# Reshaping a nanobody against a bacterial GIY-YIG nuclease family protein

Target sequence (possibly one domain of the full protein): MEEIDNLFKSSKFLEGNCSGIYFLFDGNELVYIGKGWNCLLRIAEHTRKDSDKKFTSWNYISINDINEYNRIEKELIKKHNPKYNKTHNNQKDTIQ

Starting nanobody (VHH): EVQLVESGGGLVQAGGSLRLSCVASGIDVGIIAIAWYRQPPGNERDWVATILRDITTYADSVKGRFTVSRDNAKNTLYLQMNSLEPEDTATYYCWDNNRQIWGQGTLVTVSS

The site spans the target's strand residues Phe23, Phe25 and Asn59 to Ser62, the adjoining Ile63, and a helical face carrying Ile72 and Leu76. The binder covers this largely hydrophobic patch with CDR2 and framework Trp47, while CDR3 hydrogen-bonds along the strand. At the rim, binder Asp60 and Lys63 form salt bridges with target Arg71 and Glu75.

All binding outcomes here are computational predictions drawn from computed structures of the complex, and nothing is measured. Numbering runs sequentially along each chain, without an antibody scheme. Every substitution is in the binder and is compared with the template, the best design at that point.

## Trial 1: Ile55Leu

Modelled with the target, the Ile55Leu variant appears to be a weaker binder. In CDR2, Ile55 lies against target Phe23 and Leu76. Leucine keeps Phe23 but trades Leu76 for His80. Moving the side-chain branch outward may spoil the fit against the helix, even though size and hydrophobicity are unchanged. Ile55 stays.

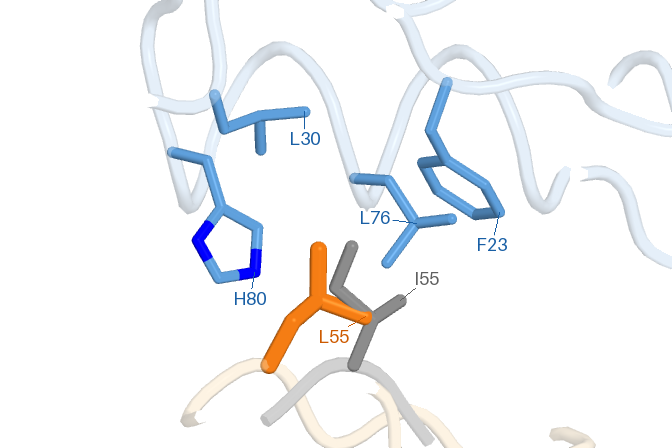
Ile55Leu beside target Phe23, Leu76 and His80, with the old side chain gray, the new one orange and target residues blue. Here and below, any dashes link polar atoms that lie close in one sampled model; the discussion ignores those that don't recur across predictions.

## Trial 2: Ile32Val + Leu52Ile

Ile32Val + Leu52Ile probably leaves affinity about where it is, by prediction. CDR1 position 32 only grazes target Asn59 either way. In CDR2, Ile52 keeps leucine's contacts with target Phe23, Asn59 and Ile61 and adds Phe25, while binder Asn97 loses its hydrogen bond to target Ser62. Gain and loss may cancel, and the template is unchanged.

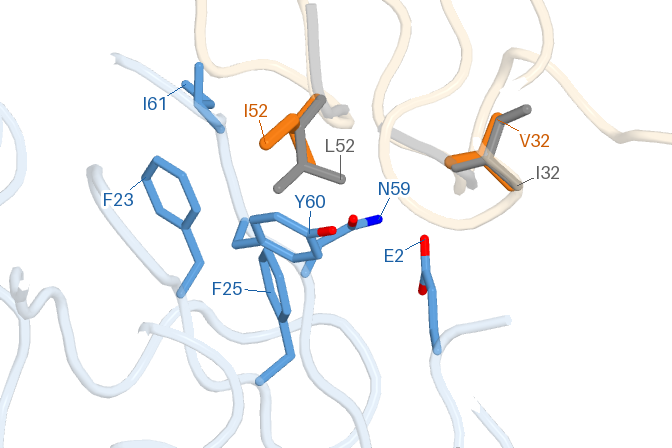
Ile32Val + Leu52Ile near target Phe23, Phe25, Asn59 and Ile61.

## Trial 3: Trp95Val + Asn97Leu

With Trp95Val + Asn97Leu, predicted binding ends up worse. In the template's CDR3, Trp95 rests on target Ser62, and Asn97 hydrogen-bonds to Ser62 and the Tyr60 backbone. The variant cannot be placed reliably, so its contacts are unknown. Valine offers less surface and leucine's side chain cannot hydrogen-bond, so either could matter. Neither is kept.

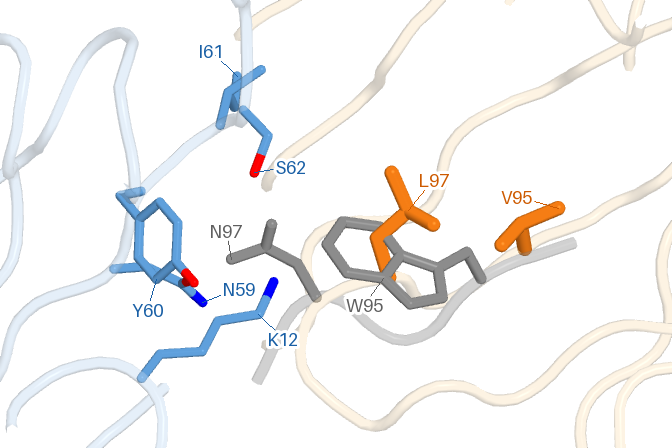
Trp95Val + Asn97Leu beside target Tyr60, Ile61 and Ser62.

## Trial 4: Thr57Val

If Thr57Val is made, the binder is expected to bind better. This CDR2 side chain sits among target Ile61, Ile72 and Leu76 before and after. Valine has nearly threonine's shape but replaces the hydroxyl with a methyl, which probably suits such nonpolar surroundings. Binder Asp60 also gains a backbone hydrogen bond to target Glu68. Val57 enters the template.

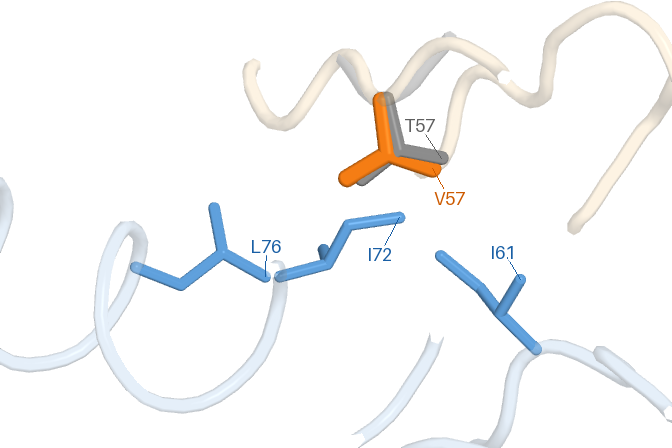
Thr57Val among target Ile61, Ile72 and Leu76.

## Trial 5: Leu52Ile + Arg53Gln

For Leu52Ile + Arg53Gln, the modelled association is less favorable than the template's. Ile52 again reaches target Phe25, but this time lets go of Ile61. Gln53 keeps arginine's contact with Phe25 and hydrogen-bonds to the target's Asn28 backbone.

Binder Trp47 picks up Ile61 and Asn97 bonds to target Asn59, yet Trp95 and Asn97 both lose their hold on target Ser62. This suggests a shift across the strand, which cannot be pinned on either substitution. Both are dropped.

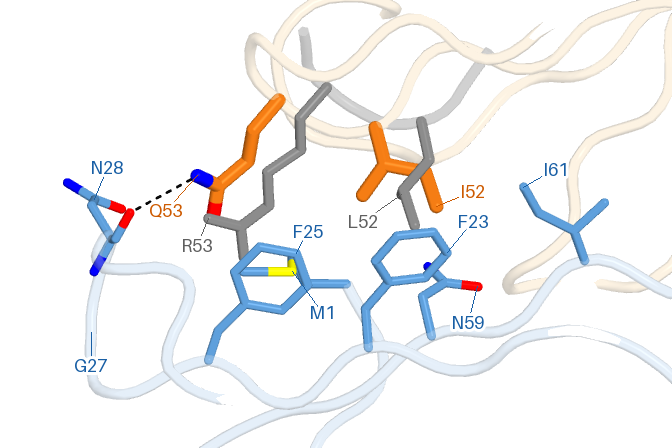
Leu52Ile + Arg53Gln near target Phe23, Phe25, Asn28 and Ile61.

## Trial 6: Leu52Val

In the modelled complex, Leu52Val looks like a weaker binder. Valine touches target Phe23, Phe25 and Asn59 but not Ile61, and binder Trp95 and Asn97 again lose their contacts with target Ser62. New contacts from binder Trp47 to target Ile61 and from binder Arg53 to the target's Gly27 backbone apparently do not compensate. Spanning Phe23 and Ile61 seems to be part of this position's job, and Leu52 stays.

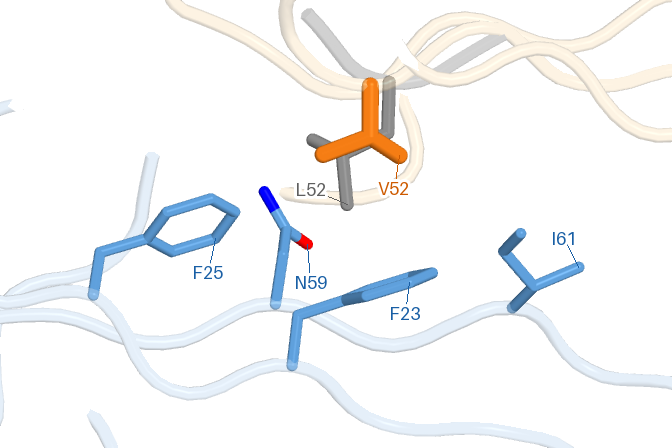
Leu52Val beside target Phe23, Phe25, Asn59 and Ile61.

## Trial 7: Arg53Phe + Val57Glu

Arg53Phe + Val57Glu raises a flag for a large predicted loss of affinity. No dependable binding mode emerges. Phenylalanine replaces the flexible arginine lying on target Phe25, while glutamate brings a charge to the site formed by target Ile61, Ile72 and Leu76. The cost of burying a carboxylate is the likelier cause, though the pair does not isolate it. The template stands.

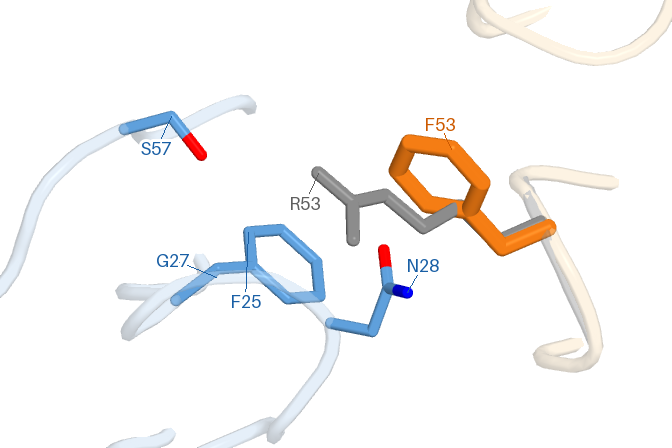
Arg53Phe near target Phe25, Gly27 and Asn28, with the variant laid onto the earlier design's pose.

## Trial 8: Arg53Asn + Asp54Gln

As for Arg53Asn + Asp54Gln, the binder is predicted to do about as well as before. Asn53 gives up target Phe25 and only brushes Met1, while position 54 has no persistent partner in either form. Arginine's contact with Phe25 therefore looks dispensable in this combination. The pair is not adopted.

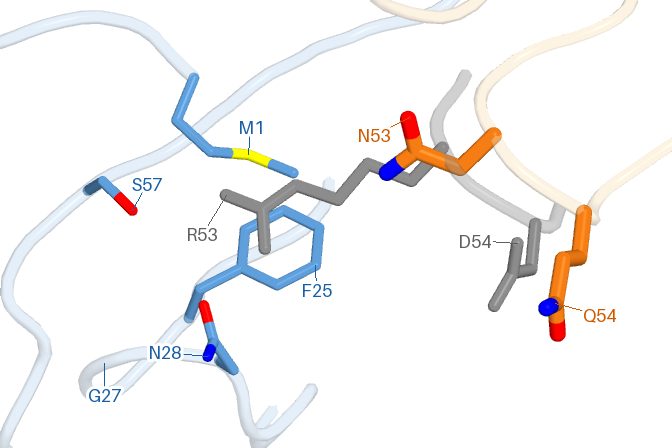
Arg53Asn + Asp54Gln near target Met1, Phe25 and Asn28.

## Trial 9: Ala33Pro + Leu52Gln

Making Ala33Pro + Leu52Gln is expected to weaken binding greatly. In CDR1, Ala33 skims target Asn59 and Tyr60, whereas proline settles against Asn59. Gln52 retains target Asn59 and Ile61 but loses Phe23. An amide is probably a poor replacement for leucine beside that ring, and proline may also strain the binder's backbone. Both are discarded.

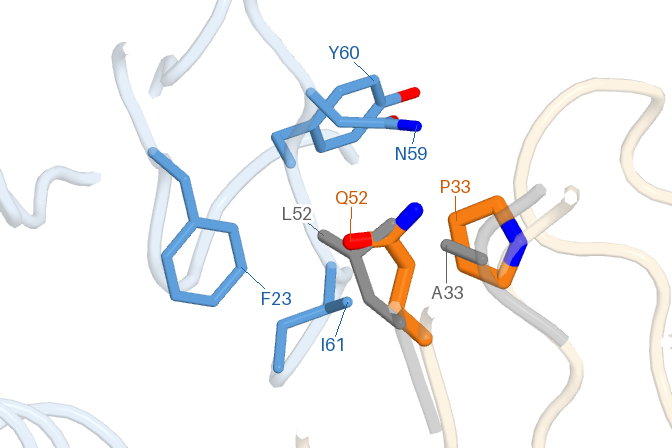
Ala33Pro + Leu52Gln near target Phe23, Asn59, Tyr60 and Ile61.

## Trial 10: Ile55Ala + Trp95His

With Ile55Ala + Trp95His, the computed association is strongly disfavored relative to the template. The model finds no trustworthy placement. Alanine removes most of the side chain that touches target Phe23 and Leu76, and histidine offers a smaller, more polar ring toward target Ser62. Lost packing at either position is a plausible cause, and neither substitution is retained.

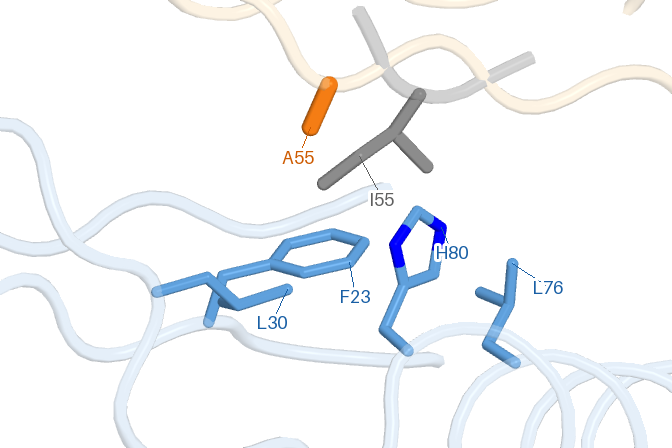
Ile55Ala beside target Phe23, Leu76 and His80.

## Trial 11: Leu52Lys

The Leu52Lys variant, modelled with the target, seems a far weaker binder. Its orientation is uncertain, but this single substitution does isolate the position. Leucine lies against target Phe23, Asn59 and Ile61, none of which offers a countercharge, so lysine would probably shed water with little in return. Leu52 remains.

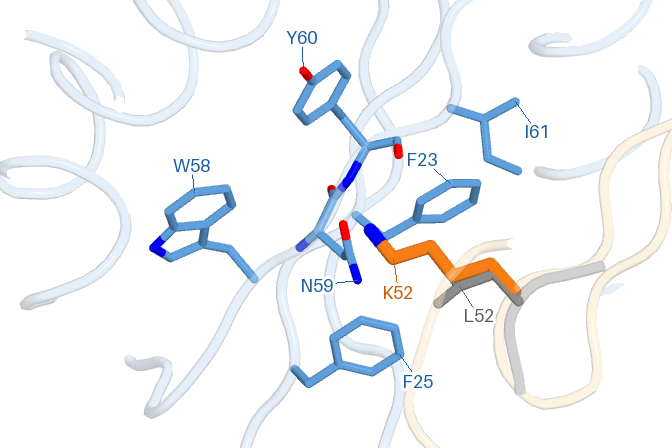
Leu52Lys near target Phe23, Asn59 and Ile61, with the variant laid onto the earlier design's pose.

## Trial 12: Val29Ile + Ile31Gly

Val29Ile + Ile31Gly points to a predicted gain in affinity. Both lie in CDR1, where position 29 makes no lasting target contact before or after. Ile31 only grazes target Asn59, while Gly31 forms a backbone-to-backbone hydrogen bond with target Met1. Glycine's flexibility may allow that approach, although a bond to the very end of a chain deserves caution and Ile29 could contribute indirectly. Both join the template.

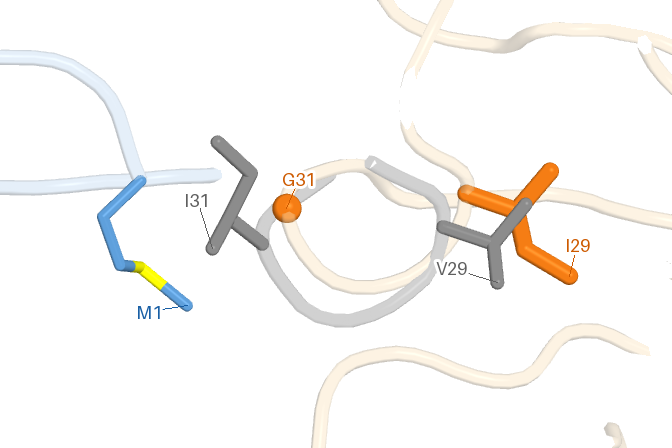
Val29Ile + Ile31Gly near target Met1.

## Trial 13: Arg53Asn + Val57Phe

With Arg53Asn + Val57Phe, predicted binding ends up much worse. Arg53 in this template touches target Met1 and Phe25 and bonds to the Asn28 backbone, whereas asparagine only skims Met1 and Phe25. Phe57 keeps valine's contacts and adds target Phe23.

Despite some new contacts elsewhere, binder Leu52 leaves target Asn59 and Ile61 for Phe25, and binder Trp95 leaves target Ser62. Since Asn53 is tolerated in trial 8, the bulky ring displacing its neighbors is the likelier explanation, though the background differs. Neither carries forward.

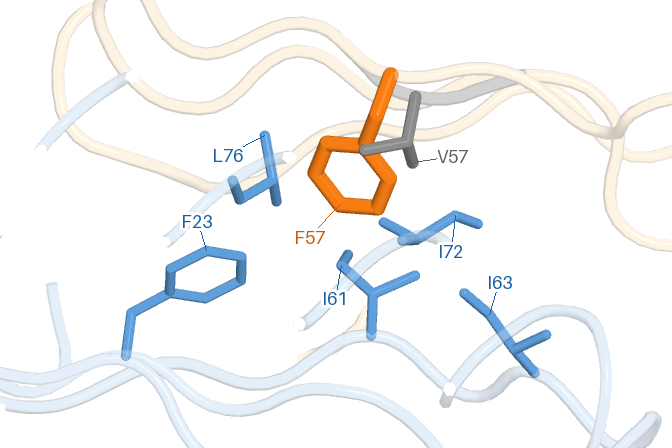
Val57Phe among target Phe23, Ile61, Ile72 and Leu76.

## Trial 14: Asn98Lys + Gln100Tyr

If Asn98Lys + Gln100Tyr is introduced, the binder is expected to bind less well. In CDR3, Asn98 hydrogen-bonds to target Asn59. Lysine instead forms a salt bridge with target Glu3, bonds to the Trp58 backbone and lies along Trp58 and Asn59. Position 100 switches from target Lys12 to Gly16.

Meanwhile, binder Leu52 loses target Ile61, and binder Asn97 loses the target's Ser62 backbone while gaining contacts at Asn59 and Tyr60. The peripheral gains may come at the expense of the central fit. The template is unchanged.

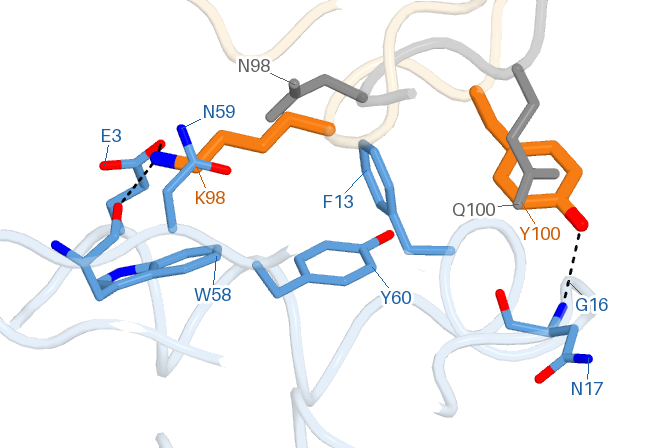
Asn98Lys + Gln100Tyr near target Glu3, Gly16, Trp58 and Asn59.

## Trial 15: Val57Arg + Asn98Tyr

For Val57Arg + Asn98Tyr, the modelled association is far less favorable than the template's. No convincing arrangement is found. Arginine brings bulk and charge to the site at target Ile61, Ile72 and Leu76, while tyrosine replaces the amide that bonds to target Asn59. Either could be responsible, and both are rejected.

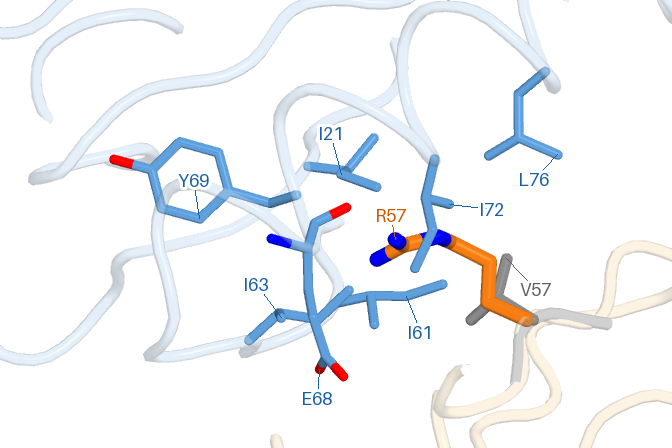
Val57Arg near target Ile61, Ile72 and Leu76, with the variant laid onto the earlier design's pose.

## Trial 16: Ala33Gly + Asn98Tyr

In complex with the target, Ala33Gly + Asn98Tyr is modelled as a much weaker binder. Glycine gives up alanine's light contacts with target Asn59, Tyr60 and Ile61. Tyr98 touches target Glu2 instead of bonding to Asn59, and binder Asn97 loses the target's Ser62 backbone. Tyr98 is shared with the previous trial, which makes it suspect, but it is never tested alone. The template stands.

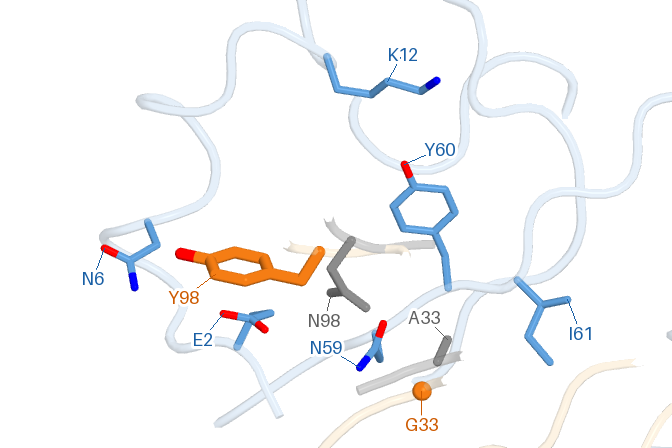
Ala33Gly + Asn98Tyr near target Glu2, Asn59, Tyr60 and Ile61.

## Trial 17: Asp28Ser + Asn97Gln

Asp28Ser + Asn97Gln signals a predicted improvement in affinity. CDR1 position 28 has no consistent target contact either way. Gln97 preserves asparagine's hydrogen bonds to the backbone of target Tyr60 and Ser62 and also lies against Tyr60, Ile61 and Ser62, while binder Asn98 loses its bond to target Asn59. The extra methylene plausibly adds packing without sacrificing the amide, though removing Asp28's charge could also contribute. Both enter the template.

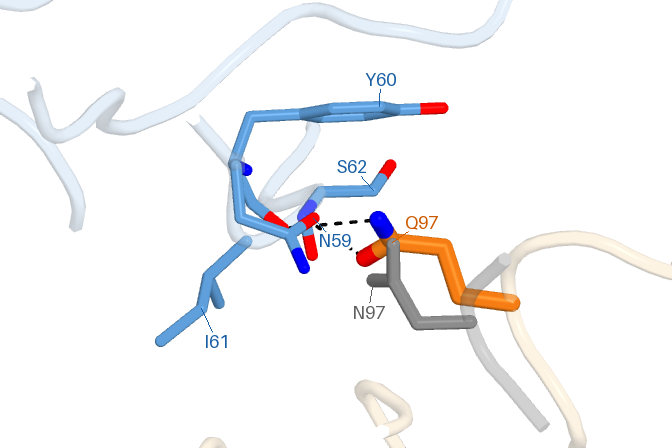
Asn97Gln along target Tyr60, Ile61 and Ser62.

## Trial 18: Val57Leu + Tyr58Asn

As for Val57Leu + Tyr58Asn, the binder comes out worse in the prediction. Leu57 touches the same target Ile61, Ile72 and Leu76 as valine, and binder position 58 keeps its backbone hydrogen bond to target Arg71. The contacts do not explain the loss. Leucine may fit less snugly, or Tyr58 may support the binder's own structure. Neither is kept.

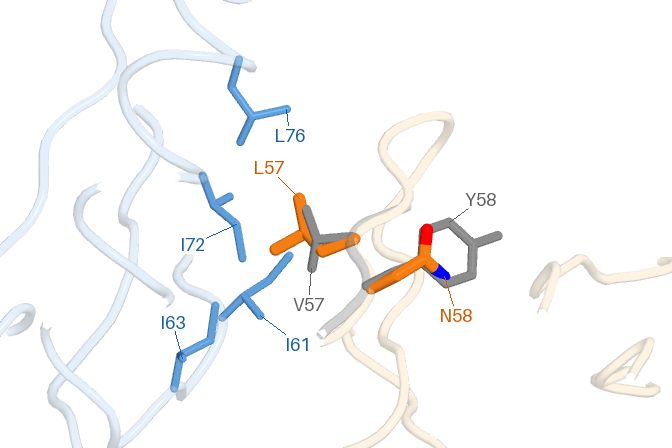
Val57Leu + Tyr58Asn near target Ile61, Ile72 and Leu76.

## Trial 19: Gly30Ser + Ile55Leu

With Gly30Ser + Ile55Leu in place, the binder is expected to bind about equally well. CDR1 position 30 has no stable partner in either form. Leu55 again keeps target Phe23 and exchanges Leu76 for His80, this time without the penalty predicted in trial 1. Ser30 or the altered template may offset it, but the contacts do not say. The template is retained.

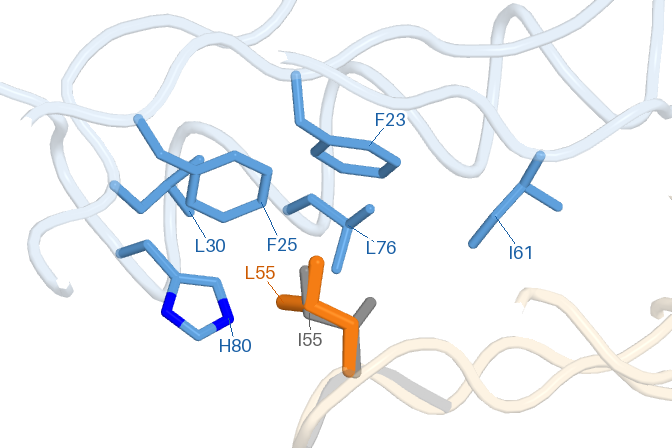
Ile55Leu beside target Phe23, Leu76 and His80.

## The resulting design

The best design is the template from trial 17, carrying Asp28Ser + Val29Ile + Ile31Gly + Thr57Val + Asn97Gln. It is predicted to bind far better than the starting nanobody, and its interface is modelled with confidence.

Final sequence: EVQLVESGGGLVQAGGSLRLSCVASGISIGGIAIAWYRQPPGNERDWVATILRDITVYADSVKGRFTVSRDNAKNTLYLQMNSLEPEDTATYYCWDQNRQIWGQGTLVTVSS

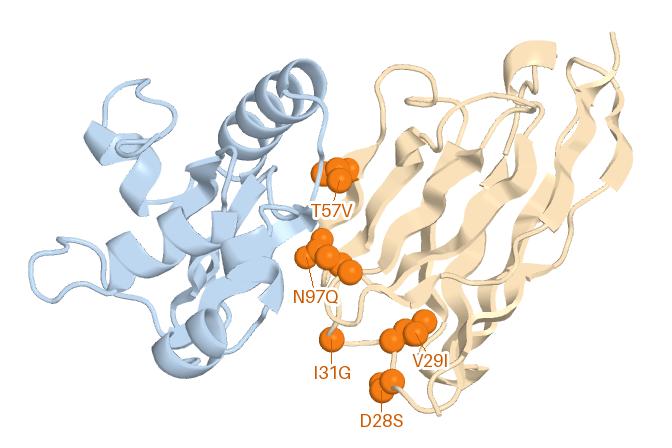
The whole final complex, with the target pale blue, the binder pale orange and side chains that differ from the start as orange spheres.

## What this target wants from a binder

The predictions favor closely fitted aliphatic side chains in CDR2. Binder Leu52 spans target Phe23 and Ile61, Ile55 links Phe23 with Leu76, and Val57 sits among Ile61, Ile72 and Leu76. Binder Trp47 and Thr50 complete the cover, although neither is varied.

Along the target strand, the predictions favor an amide at binder position 97 that bonds to the Tyr60 and Ser62 backbone, best seen with glutamine, alongside Trp95. The salt bridges from binder Asp60 and Lys63 to target Arg71 and Glu75 remain in the final design but are untested. Binder positions 53 and 54 appear more forgiving, and CDR1 changes can help even with little direct contact.

The predictions argue against lysine or valine at binder position 52 and, on evidence from paired substitutions, against glutamine there, charge or bulk at 57, shrinking 55 or 95, and large residues at 98. Extra contacts, even a salt bridge, do not appear to pay when the binder loosens its hold on target Ile61 and Ser62.